Target: DUF6894 domain-containing protein, from Alphaproteobacteria (the sequence may be one domain of it).

Target sequence: MPHYHLNIYNGHGDTPDAEGRDFPDQAAAHEQAIAGIRSMLSEEALTGAIDLCGRIEIVADDGAIVAVVPFSDAVAIRSPHPPA

Starting binder sequence: QMFESIDLSKDESILGLKIMEEVLEEDPDISLLEFAKRFKEKVEAQASGSTLEKLKMVAMQVLNLAKVKGGGSKKALRSVVNNMRRLVKKALQ

This is the structural model for those sequences.
């Protein structure tokens, strides 16, 4: 199973995933990154803010960045429309 | 390295480590997620001003790591605490 590190970059600084984790494939690592972002944004929303200025970099053991997952990829934002 | 972007002072690092060690003493088998939550609670009870804001950023980084890991990892928790120990050691040099 490939081994990946899900490193977080956002307004709170860099949060490296030094240990990493085995995944069935890269798509599974991407799904976990999306889930982690949603969990982080959900927690932040409890304090009245959602900051989409961040990303997770999925990194292989050889240091190669195999994917970049912006926080904005994890959620869909719909703007309110003016009342009719 | 974790926490380096927060620019903790010597005293802030010492307080951060003290609080982390308090959490571990109370529950040596605590999960990373629960560790982050209890650390944040203790920071809010024990710190004020800019120290509070900086240690809340530490707590948020730990919480974010826990959310990405998808569960408790003893290695990840050990790494978090060891990163704080390293900052204190560096500050005492």
């Amino acid at each position: 199973m490939p081994h990946y590190h899900l490193n977080i970059y956002n307004g709170h600084g860099d949060t490296p995933d030094a240990e990493g984790r085995d995944f069935p494939d890269q798509a599974a690592a991407h799904e976990q990154a999306i889930a982690g972002i949603r969990s982080m944004l959900s927690e932040e929303a409890l304090t009245g803010a959602i900051d989409l200025c961040g990303r997770i970099e999925i990194v292989a053991d050889d240091g190669a960045i195999v994917a970049v997952v912006p926080f904005s990829d994890a959620v869909a934002i719909r703007s309110p429309h003016p009342p009719a | 390295q974790m926490f380096e972007s927060i620019d903790l002072s010597k005293d802030e690092s010492i307080l951060g480590l003290k609080i982390m060690e308090e959490v571990l003493e109370e529950d040596p088998d605590i999960s990373l997620l629960e560790f982050a939550k209890r650390f944040k609670e203790k920071v809010e009870a024990q710190a004020s001003g800019s120290t509070l804001e900086k240690l809340k950023m530490v707590a948020m980084q730990v919480l974010n790591l826990a959310k990405v890991k998808g569960g408790g990892s003893k290695k990840a928790l050990r790494s978090v605490v060891n990163n704080m120990r390293r900052l204190v050691k560096k500050a005492l040099q």

Structures and outcomes alike are computed, resting on a model's own judgement of the interface; nothing here is measured.

## Variant 1: p.Lys67Arg/p.Lys75Phe

In the starting design, Lys67 on helix 3 hydrogen-bonds to the target's Ser39, forms a salt bridge with Glu43 and lies against Met40. Lys75, on helix 4, rests on the target's Glu19. Changing both is predicted to be damaging, and the starting design stays the best so far. Arg67 and Phe75 keep all of those contacts, so the contacts do not explain the drop.

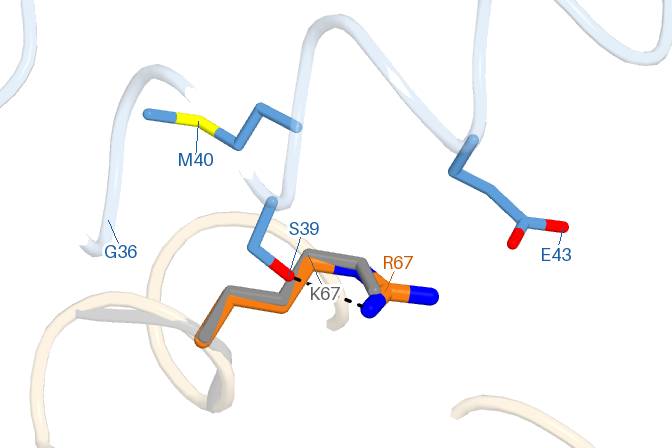
Close-up of p.Lys67Arg near the target's Ser39, Met40 and Glu43, with the old side chain gray, the new one orange and the target's residues blue. Here and below, any dashes link polar atoms that lie close in one sampled model; a bond that most other predictions lack is treated as absent in the text.

## Variant 2: p.Lys67Arg/p.Val68Leu/p.Lys75Arg/p.Ala76Leu

Lys67 and Lys75 are as before. Val68, on helix 3, sits against the target's Leu6 and Ile8, while its backbone hydrogen-bonds to Gln32. Ala76, on helix 4, only grazes Glu19. The four changes together rank far lower, and none is kept. The model finds no pose it trusts, so there are no new contacts to read and no single change to blame.

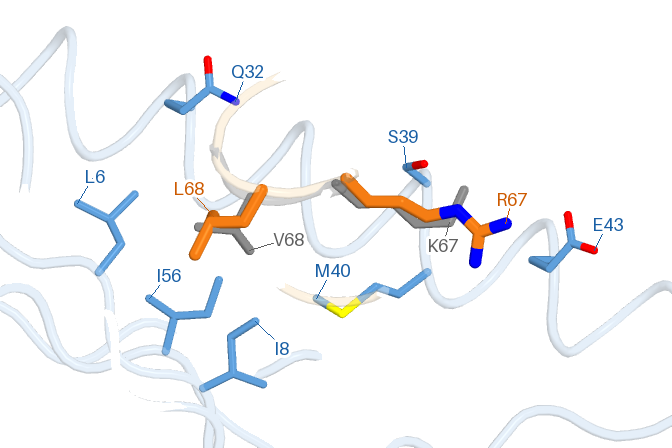
Close-up of p.Lys67Arg and p.Val68Leu near the target's Leu6, Ile8, Gln32 and Glu43.

## Variant 3: p.Asn64Asp

Asn64, on helix 3, leans on the target's Met40. This single change swaps its amide for an acid of similar size. It is predicted to be strongly damaging, and Asn64 stays. The predicted complex is too uncertain to show what Asp64 would touch, so the cause remains open.

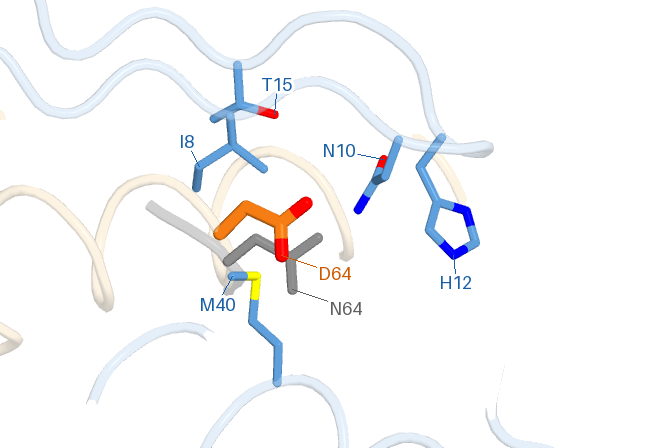
Close-up of p.Asn64Asp, laid onto the earlier design's pose, near the target's Asn10, His12 and Met40.

## Variant 4: p.Gln61Arg/p.Leu65Glu

Both residues are on helix 3. The side chain of Gln61 hydrogen-bonds to the backbone of the target's His12 and lies against that residue; Leu65 rests on Asp17. The pair underperforms badly in silico and is dropped. No dependable pose emerges. Glu65 would bring a negative charge towards the acidic Asp17, a plausible reason, though Arg61 may share the blame.

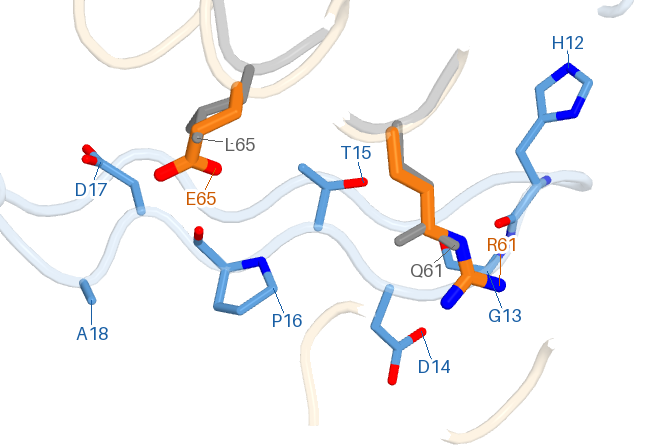
Close-up of p.Gln61Arg and p.Leu65Glu, laid onto the earlier design's pose, near the target's His12 and Asp17.

## Variant 5: p.Leu65Tyr/p.Ala76Met

Leu65 again starts against the target's Asp17, and Ala76 makes its slight contact with Glu19. With both changed, the variant ranks far lower than the best design so far, which is unchanged. The model offers no pose firm enough to list contacts. Both new side chains are larger, so crowding is possible but not shown.

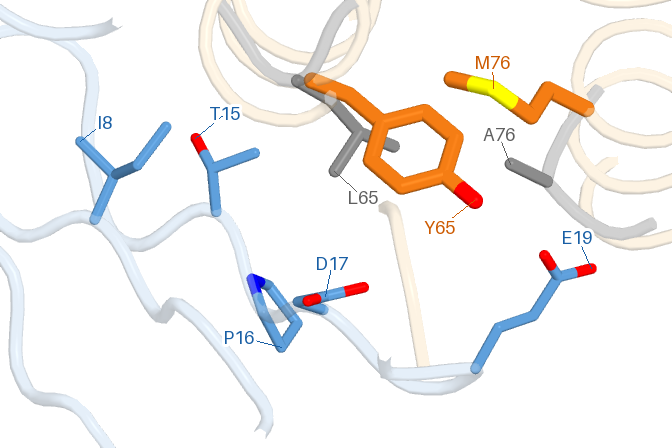
Close-up of p.Leu65Tyr and p.Ala76Met near the target's Asp17 and Glu19.

## Variant 6: p.Asn64Ser/p.Lys75Gln

Asn64 touches the target's Met40, and Lys75 touches Glu19. The two changes together are predicted to be advantageous, and both carry forward into a new best design so far. Ser64 keeps Met40 and adds a hydrogen bond to Asn10; Gln75 stays on Glu19, and the unchanged Gln61 now also reaches Thr15. The new polar contact at Asn10 may help, but the two changes are not separated.

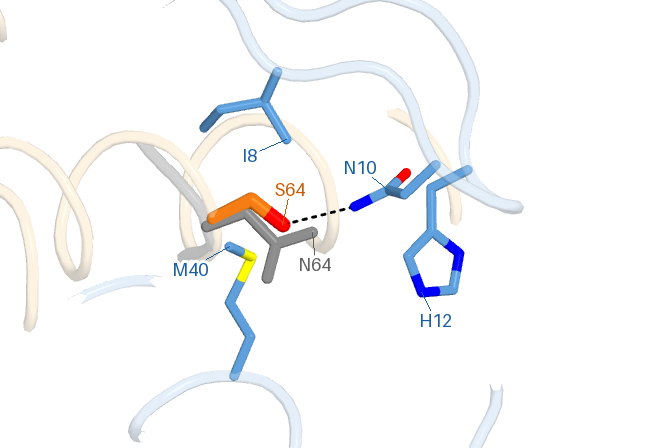
Close-up of p.Asn64Ser near the target's Asn10 and Met40.

## Variant 7: p.Phe3Asn/p.Lys67Met/p.Lys69Gly/p.Gln75Glu

Phe3, in a loop, brushes the target's Asp14. Lys67 holds Ser39, Met40 and Glu43. Lys69, on helix 3, forms a salt bridge with Asp17, and its side chain hydrogen-bonds to the backbone of Gly20. Gln75 rests on Glu19. This variant ranks far lower, and all four changes are discarded. Met67 still touches its three neighbours but without the hydrogen bond or salt bridge, and Gly69 has only faint contact with Arg21 and Gln32. Losing two positive charges beside acidic residues probably hurts, though four changes came at once.

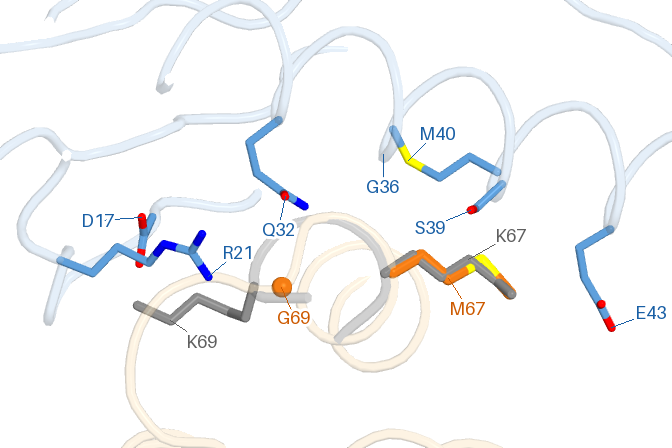
Close-up of p.Lys67Met and p.Lys69Gly near the target's Asp17, Ser39, Met40 and Glu43.

## Variant 8: p.Met60Tyr/p.Ser79His

Met60, on helix 3, lies against the target's His12; Ser79, on helix 4, hydrogen-bonds to Glu19. The double change underperforms in silico, and the best design so far keeps Met60 and Ser79. Tyr60 still covers His12, but His79 merely skims Ala18. Gln61 no longer rests against His12, and Ser64 loses its hydrogen bond to Asn10. These lost contacts may account for the drop.

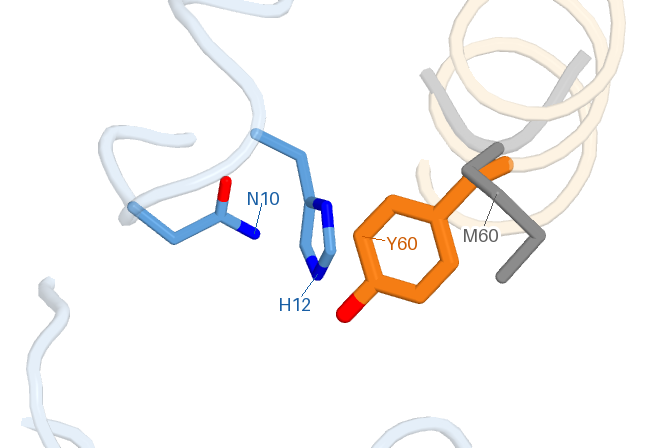
Close-up of p.Met60Tyr near the target's Asn10 and His12.

## Variant 9: p.Met60Phe/p.Leu63Gly

Met60 sits on the target's His12, and Leu63, also on helix 3, has a marginal contact with Glu43. Changing both is predicted to be strongly damaging, so neither is kept. Phe60 holds on to His12, while Gly63 makes no steady contact. Ser64 loses Asn10, and Lys67 loses its hydrogen bond to Ser39. Fewer polar contacts may be part of the cause, which the two changes leave unassigned.

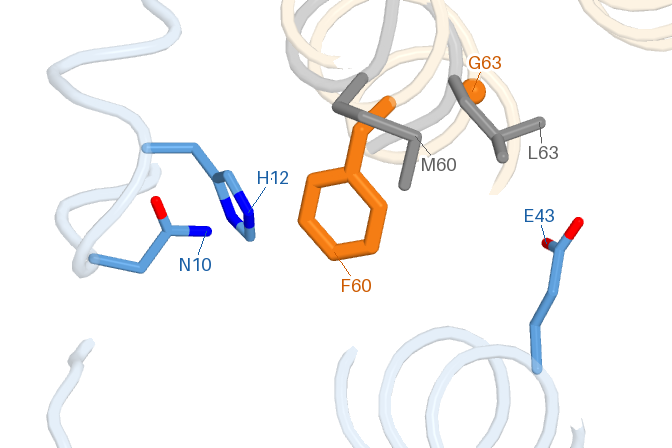
Close-up of p.Met60Phe and p.Leu63Gly near the target's His12 and Glu43.

## Variant 10: p.Ser64Asp

Ser64 hydrogen-bonds to the target's Asn10 and touches Met40. The single change to aspartate ranks higher and becomes part of the best design so far. Asp64 hydrogen-bonds to both Asn10 and His12 and stays on Met40, although Lys67 loses its hydrogen bond to Ser39. An acidic group probably suits these two polar neighbours. Yet Asp64 failed in the starting design, which differs from this one only in having Lys75 rather than Gln75, so its predicted value depends on the setting.

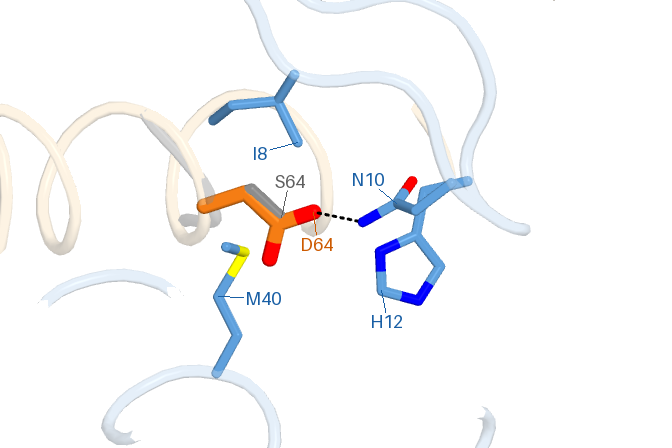
Close-up of p.Ser64Asp near the target's Asn10, His12 and Met40.

## Variant 11: p.Gly72Arg

Gly72 lies in the loop between helices 3 and 4 and has no steady contact with the target. Arginine here is predicted to be strongly damaging, and the glycine stays. With no trustworthy pose, the contacts cannot explain it. A large charged side chain may simply suit this loop poorly.

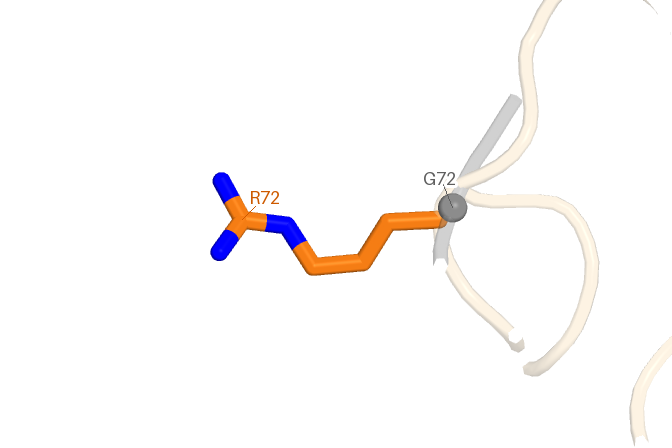
Close-up of p.Gly72Arg, laid onto the earlier design's pose, with no target residue close enough to be drawn.

## Variant 12: p.Lys56Leu/p.Leu63Lys/p.Gly70Leu/p.Gln75Gly

Lys56 and Leu63, on helix 3, have no steady target contact. Gly70, in the loop, lightly meets the target's Arg21 and Gln32, and Gln75 lies on Glu19. The combination outperforms the best design so far in silico, and all four changes carry forward. Lys63 forms a salt bridge with Glu43, Leu70 settles on Gln32, and Lys67 regains Ser39. Leu56 still touches nothing, and Gly75 retains only a trace of contact with Glu19. The opposite charges of Lys63 and Glu43 offer a likely reason, but no change is tested alone.

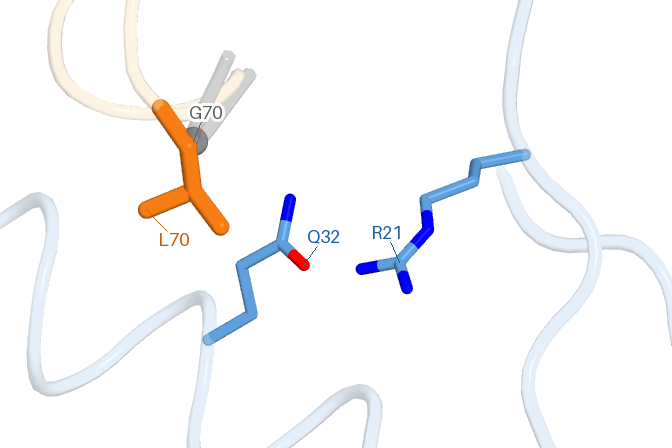
Close-up of p.Gly70Leu near the target's Arg21 and Gln32.

## Variant 13: p.Leu65Phe

Leu65 rests on the target's Asp17. Replacing it alone with phenylalanine ranks far lower, and leucine stays. Phe65 actually touches more, adding Thr15, which Met2 now reaches too. Lys69, however, loses its salt bridge with Glu19. The bulkier ring may disturb its surroundings; extra contact is no guarantee of a better prediction.

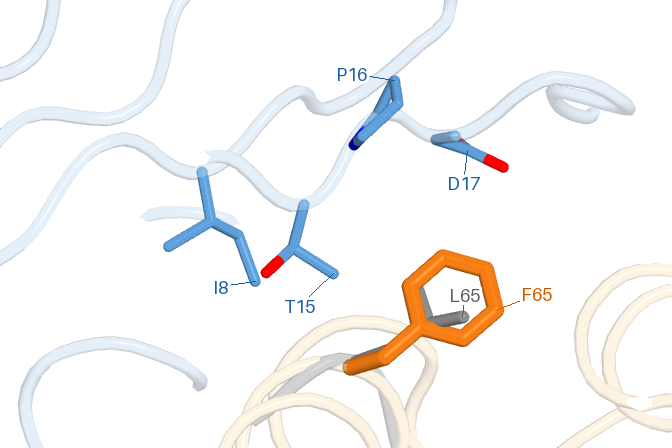
Close-up of p.Leu65Phe near the target's Thr15 and Asp17.

## Variant 14: p.Met2Trp

Met2, in the loop at the start of the binder, covers the target's Pro16. The change to tryptophan is predicted to be damaging, and Met2 remains. Trp2 still covers Pro16, so the listed contacts give no reason.

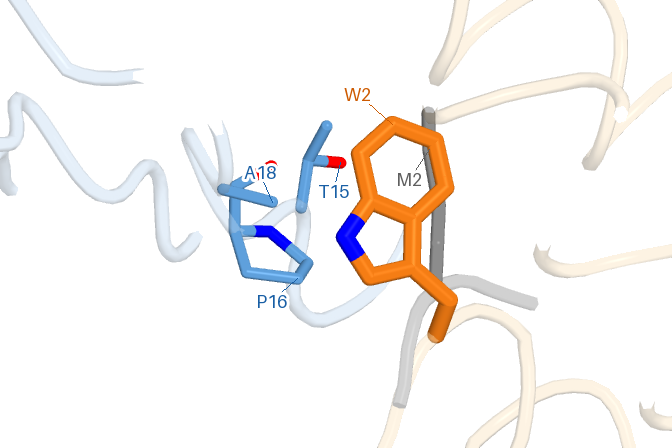
Close-up of p.Met2Trp near the target's Thr15, Pro16 and Ala18.

## Variant 15: p.Leu65Met/p.Lys69Met

Leu65 touches the target's Asp17. Lys69 forms salt bridges with Asp17 and Glu19, and its side chain hydrogen-bonds to the backbone of Gly20. Together the two changes underperform heavily in silico, and both are dropped. Met65 shifts to Thr15, and Met69 touches Asp17 without any salt bridge. Loss of the positive charge is a likely contributor, not an isolated one.

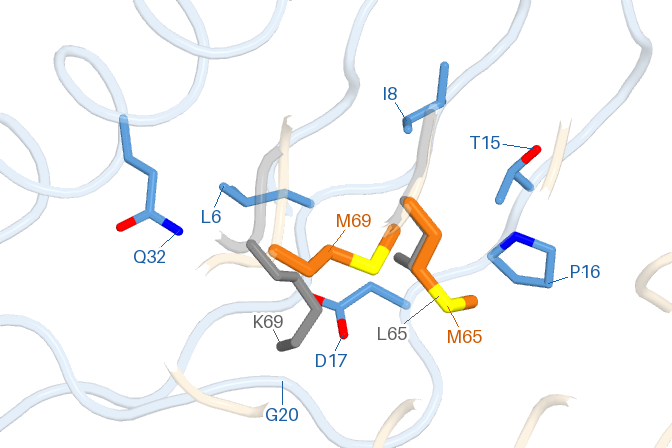
Close-up of p.Leu65Met/p.Lys69Met near the target's Thr15, Asp17 and Gly20.

## Variant 16: p.Gln61Asn

Gln61 hydrogen-bonds through its side chain to the backbone of the target's His12 and lies against His12 and Thr15. Asparagine has the same amide on a shorter side chain. The variant ranks lower, and Gln61 is retained. Asn61 loses the hydrogen bond and has only weak contact with both residues, probably because it is too short.

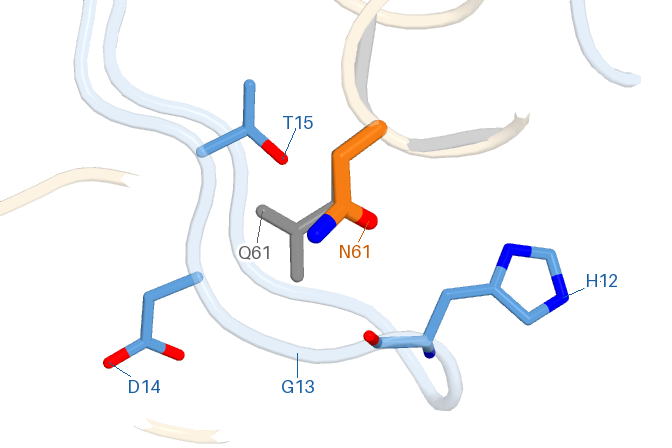
Close-up of p.Gln61Asn near the target's His12 and Thr15.

## Variant 17: p.Met57Gln/p.Lys67Ile/p.Lys69Leu/p.Ala76Lys

Met57, on helix 3, sits on the target's His12. Lys67 and Lys69 hold their acidic partners, and Ala76 grazes Glu19. The four changes are predicted to be strongly damaging, and none is carried forward. Gln57 gains a hydrogen bond to the backbone of His12, and Lys76 gains salt bridges with Asp17 and Glu19. Ile67 and Leu69, however, lose the salt bridges and hydrogen bonds of the lysines they replace. The new charge at 76 apparently does not make up for the two removed.

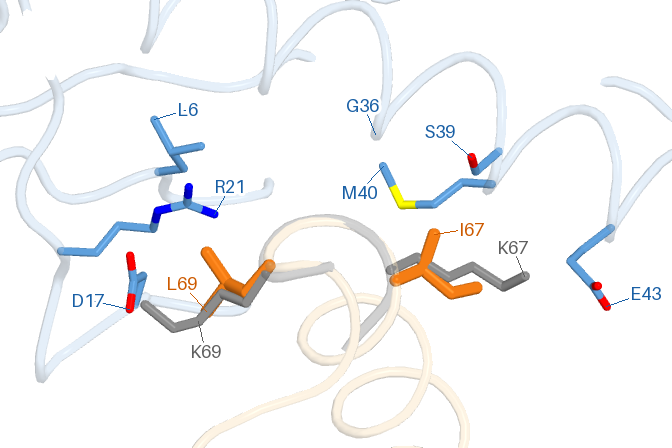
Close-up of p.Lys67Ile and p.Lys69Leu near the target's Asp17, Ser39, Met40 and Glu43.

## Variant 18: p.Lys18Ser/p.Met57Lys/p.Asp64Tyr/p.Val68Ile

Lys18, on helix 1, has no steady target contact. Met57 covers the target's His12, Asp64 hydrogen-bonds to Asn10 and His12, and Val68 fills a greasy patch of Leu6, Ile8 and Ile56. The combination ranks far lower, leaving the best design so far intact. Lys57 hardly meets His12, and Tyr64 keeps Met40 but loses both hydrogen bonds. Ile68 holds its patch and adds Met40. The lost polar contacts at 64 are a likely part of the cause.

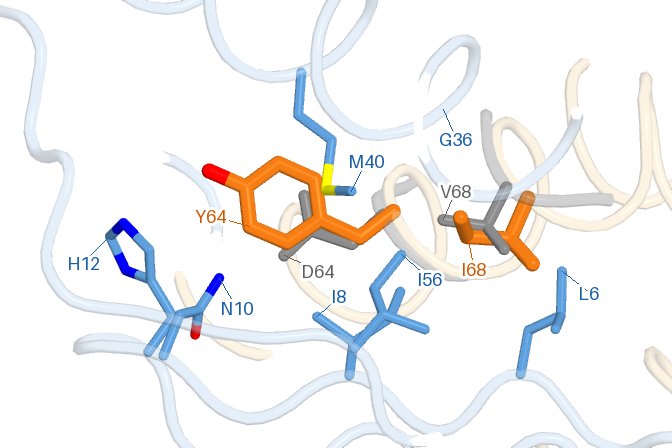
Close-up of p.Asp64Tyr and p.Val68Ile near the target's Leu6, Ile8, Asn10, His12 and Met40.

## The final design

The overall best is the design reached with variant 12, predicted to be far better than the start. It differs by Leu56, Lys63, Asp64, Leu70 and Gly75.

Final binder sequence: QMFESIDLSKDESILGLKIMEEVLEEDPDISLLEFAKRFKEKVEAQASGSTLEKLLMVAMQVKDLAKVKLGGSKGALRSVVNNMRRLVKKALQ

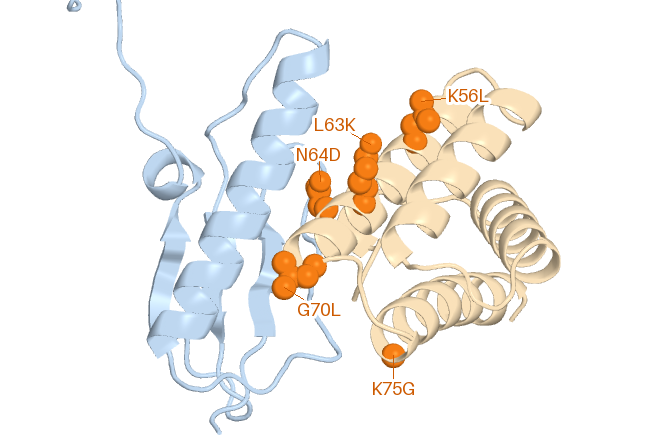
The whole final complex, with the target pale blue, the binder pale orange and the side chains that differ from the start as orange spheres.

## What this target wants from a binder

The predictions favor a helix 3 that places lysines beside the target's acids: Lys67, and probably Lys63, at Glu43, and Lys69 at Asp17 and Glu19. Uncharged replacements at 67 and 69 always rank lower, though always alongside other changes. Arginine at 67 also falls short in company, even where it keeps the contacts, so charge alone may not be enough.

Around the target's Asn10 and His12, polar side chains of the right length are favored. Gln61 is better than the shorter asparagine when tested alone. Asp64 is better than serine, but only its setting with Gln75 shows that benefit directly.

Val68 suits the greasy patch, Met57 and Met60 cover His12, and Met2 covers Pro16. Their tested replacements all rank lower, but only tryptophan at 2 is tested alone. Leu65 is best left as it is: phenylalanine alone is strongly damaging, and tyrosine, methionine and glutamate fail in combinations. In the loop, Gly72 should not become arginine, while Leu70 is promising but unisolated. Position 75 gives no clear rule.

The predictions advise against removing the lysines that meet acids, adding bulk at 65, or judging a change by its number of contacts alone.